The starting design was a helical minibinder of 92 residues that laid its third and fourth helices across a surface formed mostly by loops of its target, a DUF7296 domain-containing protein from Pseudonocardiaceae. All structures and binding effects described here were computed and, however plausible, remain unmeasured predictions.

Target sequence: MKFYEFRQTNTGGRFVFDRARGITKHVVIEATSAEEANRRASEIGLNFDDADTCCGERWQLAEDFDGCGGYDVPTVEDGSTPAEELVPEVGYLELEGPHVYVHHANGVIAGYADPGPTA

Starting design: SLDVEKYAEMIVEVIKEGGPEVKEKARAILKEAALEAKKEGELNEIYLIKPRVGDLLKKVAAEIESKEAKKAIHKAYRQMLYEIDEVVGEVQ

This is the structural model for those sequences.
Amino acid sequence: MKFYEFRQTNTGGRFVFDRARGITKHVVIEATSAEEANRRASEIGLNFDDADTCCGERWQLAEDFDGCGGYDVPTVEDGSTPAEELVPEVGYLELEGPHVYVHHANGVIAGYADPGPTA
Amino acid sequence: SLDVEKYAEMIVEVIKEGGPEVKEKARAILKEAALEAKKEGELNEIYLIKPRVGDLLKKVAAEIESKEAKKAIHKAYRQMLYEIDEVVGEVQ
């Protein structure tokens, strides 16, 4: 099992958030392969056909490079930051709630980087 | 039209070399490519670089025995994917 990050870009000048489905800036999916992670991402609601000419594709498909795709723990920022250690950036995203959702293989969705009530 | 192969090969060489500046070097190449594409009126051609770099890097990774080196290449590729969107935004 590995963790695959799906980082949302600002396609169309906005970010898509869905607390009930666990969609936010960073979506991390625990899966046996990149192919499974992509399938689960689509089932969750990540639209890989959502793109425009100004800002590109909202979501990037995961891939395995000779069995070395994904990470052993939930990470974001291309593996640089453990999901639970991300410091949320207040203001820019204008997001209420977690900036990271981790979708575990057992169906549990864990939220992290929740800025909460701040000034 | 944009010379996709040229820029893809340049990015692949930067990622193979690696190092602490791999993200910034790849971004500089992407910005050069975006400016070329915009000059010719087809900025969206820059997105053709993405699958080509991926294909080339999969071949590179298959020739490498080091697991850590494969992971570094994969990480740099993922970073490049997200940098391309930022570069497009900067060039528009």

Helix 4 supplied most of the interface. Its K70 and R78 formed salt bridges with target D66 and E63, its H74 and Y77 lay against target E63 and F65, and its Y82 reached target R7 and Q60. From helix 3, L57 and K58 also met target F65, while Y47 and K50 engaged target G56 and E57, respectively.

The first candidate combined L57A, H74F and V88I, and it ranked higher than the start. In helix 4, F74 gave up the histidine's hydrogen bond to the backbone of target E63 and lay against target F65 and C68, a plausible home for a nonpolar ring. Binder A57 still met target F65, and I88 only grazed target T53 and C54. No change could be credited alone, and all three entered the running best.

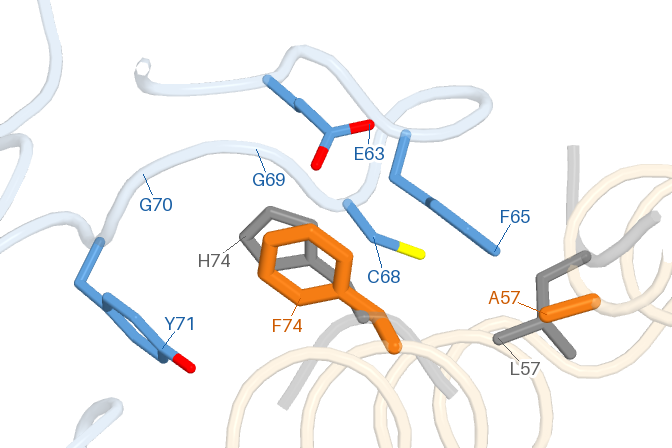
H74F and L57A near target E63, F65 and C68, with old side chains in gray, new ones in orange and target residues in blue. Here and below, any dashes link polar atoms that lie close in one sampled model; only those that persist from model to model count as bonds in the text.

With E17S and A61I, predicted affinity rose. Position 17, in helix 1, had no lasting target contact either way. Position 61, in helix 3, touched target F65 before and after, and the larger isoleucine may have covered that ring better, although its effect was not isolated. Both changes were carried forward.

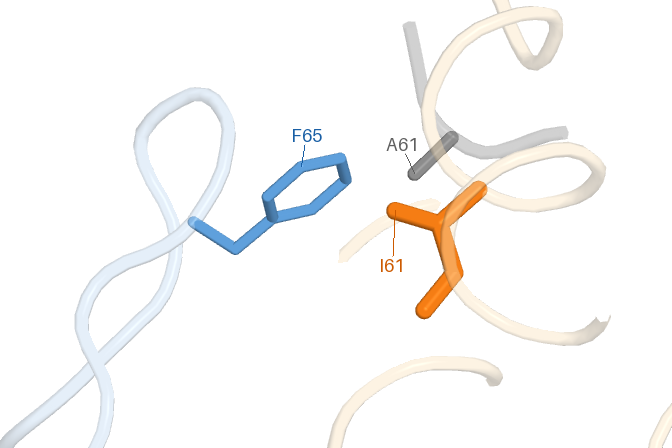
A61I beside target F65.

The candidate carrying F74V and Q79K was predicted to bind more weakly and was set aside. In the running best, F74 lay against target E63, C68 and G69, whereas valine met F65 and C68, perhaps filling the site less fully. Binder Y77 also lost its hydrogen bond to target E63. Further along helix 4, K79 rested on target D78 as glutamine had, without forming a salt bridge.

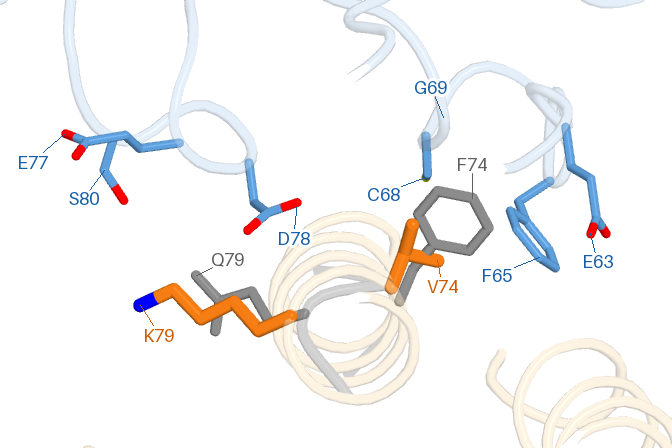
F74V and Q79K among target E63, F65, C68 and D78.

Predicted affinity fell sharply when I61F, F74Y and Q79L were made together. The binder could not be placed reliably, so there were no new contacts to interpret. Larger rings at binder positions 61 and 74 might have crowded the loop around target F65, but a leucine facing the acidic target D78 could also have contributed.

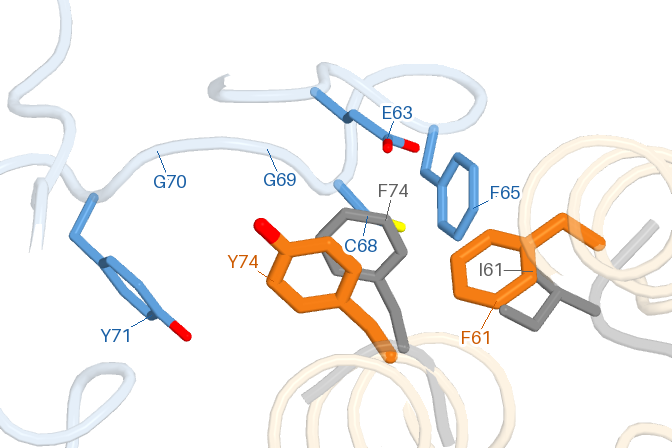
F74Y and I61F near target E63, F65 and C68.

The binder changes E63S and I84V gave a candidate that ranked higher and became the running best. Neither position, in helices 3 and 4 respectively, held a persistent contact before or after. Elsewhere, binder I61 gained contact with target D66 and binder K71 with target C68, while binder Y47 lost hydrogen bonds to the target backbone. These mixed shifts did not clearly explain the gain.

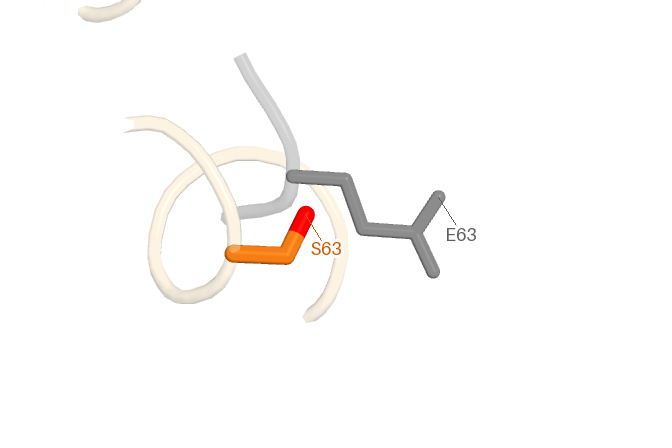
The binder change E63S, with no target residue near enough to be drawn.

K50M left predicted affinity essentially unchanged and was not adopted. The helix 3 lysine had formed a salt bridge with target E57 and a hydrogen bond with target Q60, and methionine kept neither. Those interactions apparently offered little net benefit, as often happens when polar groups could equally well interact with water.

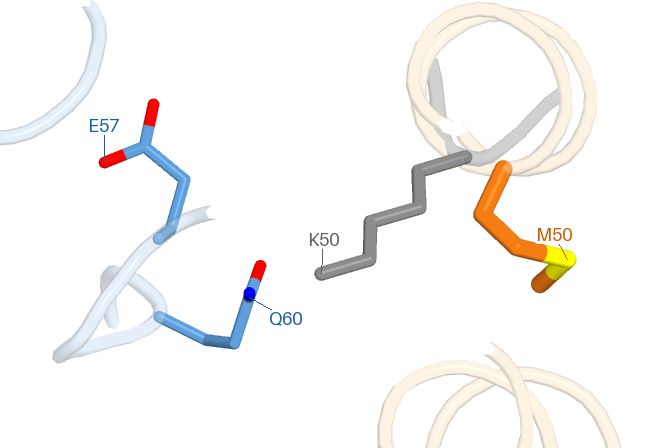
K50M beside target E57 and Q60.

A candidate with K50D, K70L and Y82H ranked far lower. No dependable complex emerged. The changes removed the lysines that had paired with target E57 and D66, along with the tyrosine that had rested on target R7 and Q60. A more negative binder plausibly suited this acidic surface poorly, but the effects could not be separated.

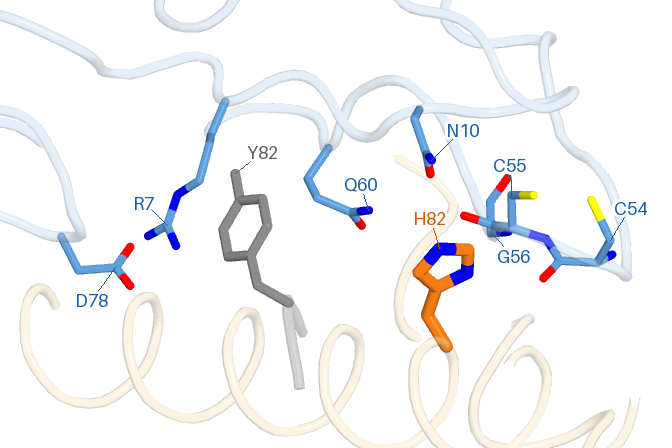
Y82H near target R7, Q60 and D78, with the variant laid onto the earlier design's pose.

On its own, K50H lowered predicted affinity. Histidine lost the links to target E57 and Q60, but so had methionine, at no evident cost. Binder Y82 also slipped off target Q60, which may have mattered, though the contacts did not settle why histidine fared worse.

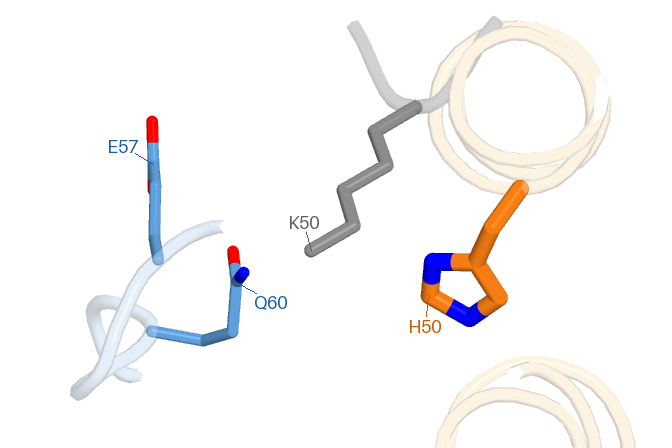
K50H beside target E57 and Q60.

Y47F paired with L81F was predicted to bind more weakly, leaving the running best as it was. In helix 3, F47 lay against target C55 and G56 without the tyrosine's hydrogen bonds to the backbone of target D52 and G56. In helix 4, L81 had rested on target Q60, whereas the bulkier F81 found no stable partner. This candidate alone could not show which change was responsible.

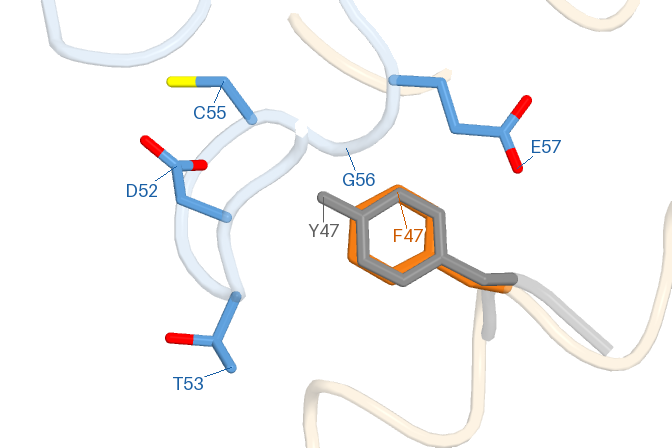
Y47F among target D52, T53, C55, G56 and E57.

K58R and F74M together brought a large fall in predicted affinity. In helix 3, R58 stayed on target F65 and added a salt bridge with target E63. Binder M74, however, touched only target F65, where phenylalanine had spanned E63, F65, C68 and G69. A flexible chain may have been a poor substitute for the broad ring, although the arginine could have shared the blame.

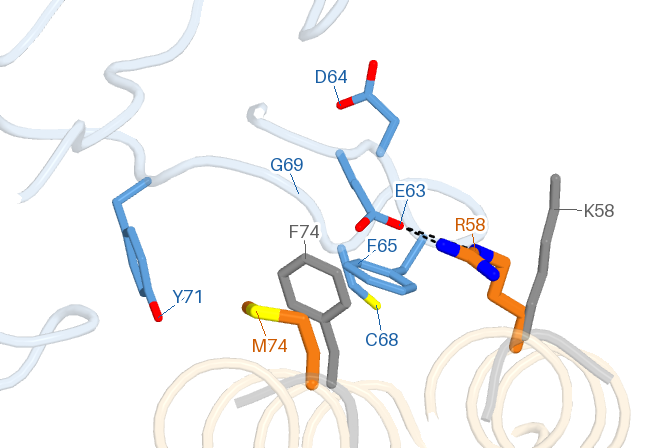
F74M and K58R near target E63, F65, C68 and G69.

Made alone, Y47F was predicted to bind more tightly and joined the running best. The ring lay against target D52, G56 and E57, and the tyrosine's hydrogen bonds to that loop proved dispensable in the model. Possibly the ring settled more easily with no hydroxyl to accommodate. Since the earlier pair had been built on the same design, its decline pointed to L81F, at least in combination with F47.

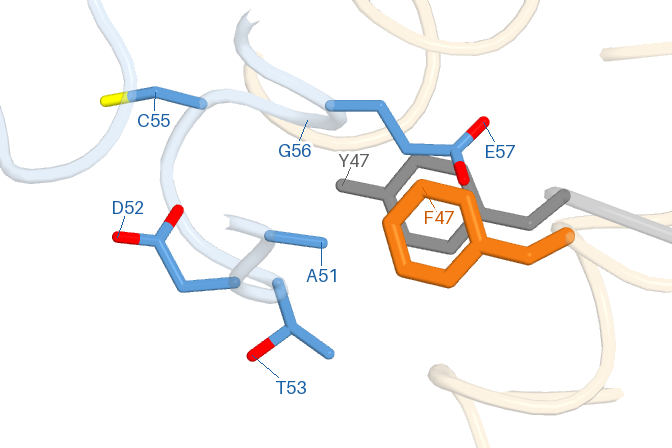
Y47F among target A51, D52, G56 and E57.

The combination of G54R, Y77L and Y82R ranked far lower. Binder R54, in helix 3, gained a salt bridge with target E63, but L77 lost both the tyrosine's hydrogen bond to that residue and its contact with target F65. Binder R82 paired with target D78 while sitting close to the like charge of target R7. The new salt bridges apparently could not make up for the loss of the helix 4 rings.

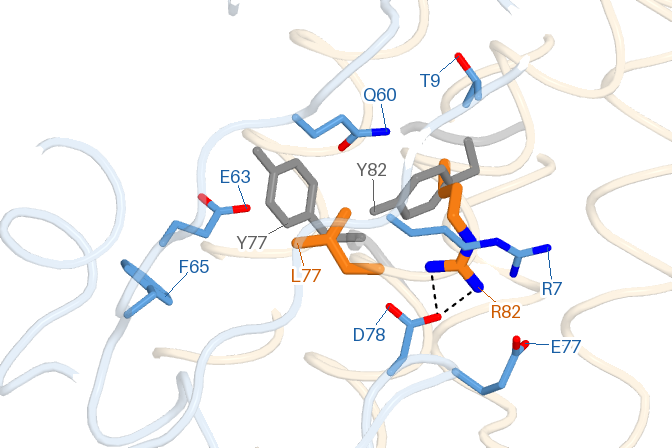
Y82R and Y77L near target R7, Q60, E63, F65 and D78.

Predicted affinity dropped steeply with the single change K58W. The lysine had lain against target F65, whereas the tryptophan variant yielded no trustworthy binding mode. A bulky, rigid indole may not have fitted where a slender side chain had.

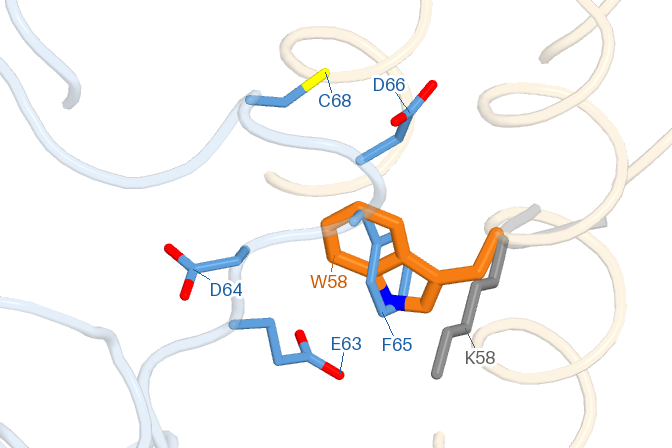
K58W near target E63, F65 and D66, with the variant laid onto the earlier design's pose.

The candidate bearing K70R and I88V ranked lower. Despite keeping the charge, R70 lost the salt bridge with target D66 and only brushed D66 and C68. At the other end of helix 4, the shorter V88 left target T53 and scarcely reached C54. Either loss could have accounted for the result.

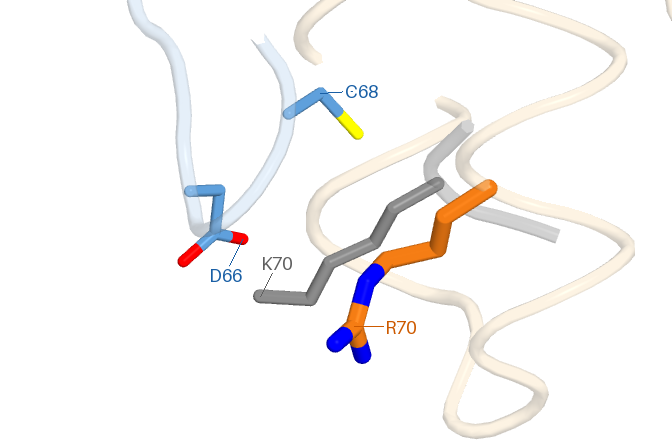
K70R beside target D66 and C68.

N44D made no appreciable difference to the ranking and was not retained. Both side chains at this helix 3 position merely skimmed target T53, consistent with a peripheral site that tolerated the added charge.

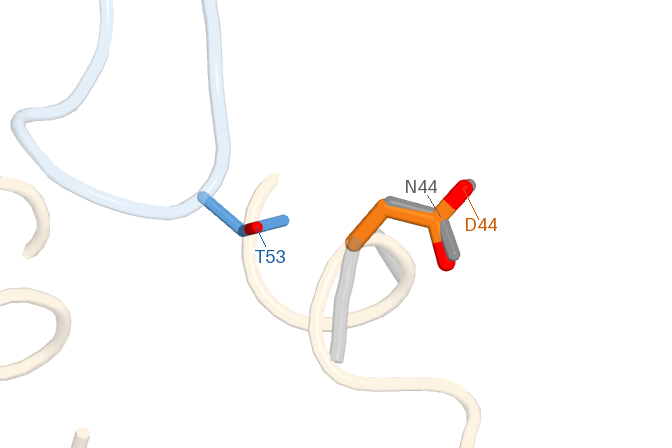
N44D beside target T53.

With F74Y and D85A, predicted affinity fell. Binder Y74 added a hydrogen bond to the backbone of target E63 and stayed against F65, C68 and G69. Further along helix 4, A85 touched target C55 but lost the aspartate's hydrogen bonds to target Q60 and the E57 backbone. That loss may have outweighed relief from the nearby negative charge of E57, though a cost from the tyrosine could not be excluded.

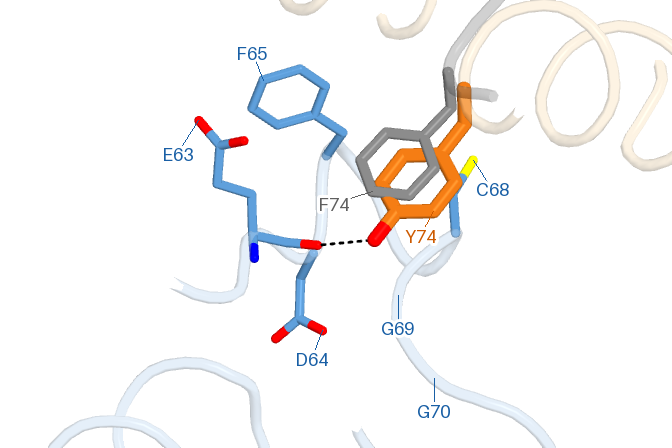
F74Y among target E63, F65, C68 and G69.

The best design overall was the candidate produced by Y47F alone. It carried E17S, Y47F, L57A, A61I, E63S, H74F, I84V and V88I, ranked far higher than the start and had a confidently predicted interface.

Final design: SLDVEKYAEMIVEVIKSGGPEVKEKARAILKEAALEAKKEGELNEIFLIKPRVGDLAKKVIASIESKEAKKAIFKAYRQMLYEVDEVIGEVQ

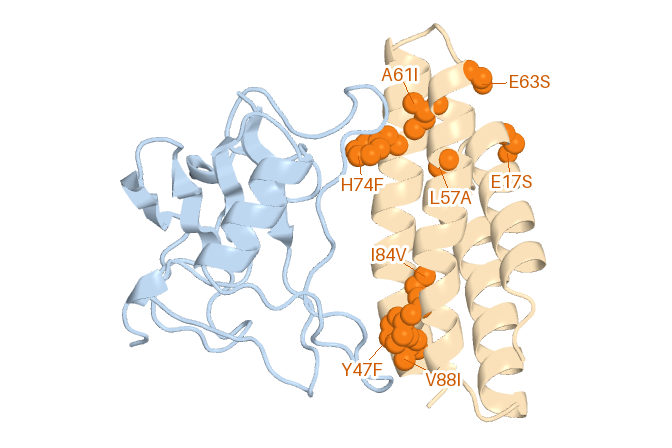
The whole final complex, with the target in pale blue, the binder in pale orange and side chains that differ from the start as orange spheres.

Taken together, the predictions favored a binder that surrounded target F65 and its neighbors with well-fitted side chains: phenylalanine at 74, tyrosine at 77, isoleucine at 61 and a slender lysine at 58. Along the target stretch from D52 to Q60, they favored a ring without a hydroxyl at binder position 47, aliphatic residues at 81 and 88, tyrosine at 82 and a hydrogen-bonding aspartate at 85. Binder K70 and R78 complemented target D66 and E63, although R78 was never varied. Position 50 accepted lysine or methionine, and position 44 asparagine or aspartate. Only the preferences at 44, 47, 50 and 58 rested on single changes, so the others were less certain.

The predictions disfavored tryptophan at binder position 58, histidine at 50 and probably phenylalanine at 81. They also went against combinations that stripped positive charge from the interface or replaced F74, Y77 or Y82, even when a new salt bridge or hydrogen bond appeared in exchange.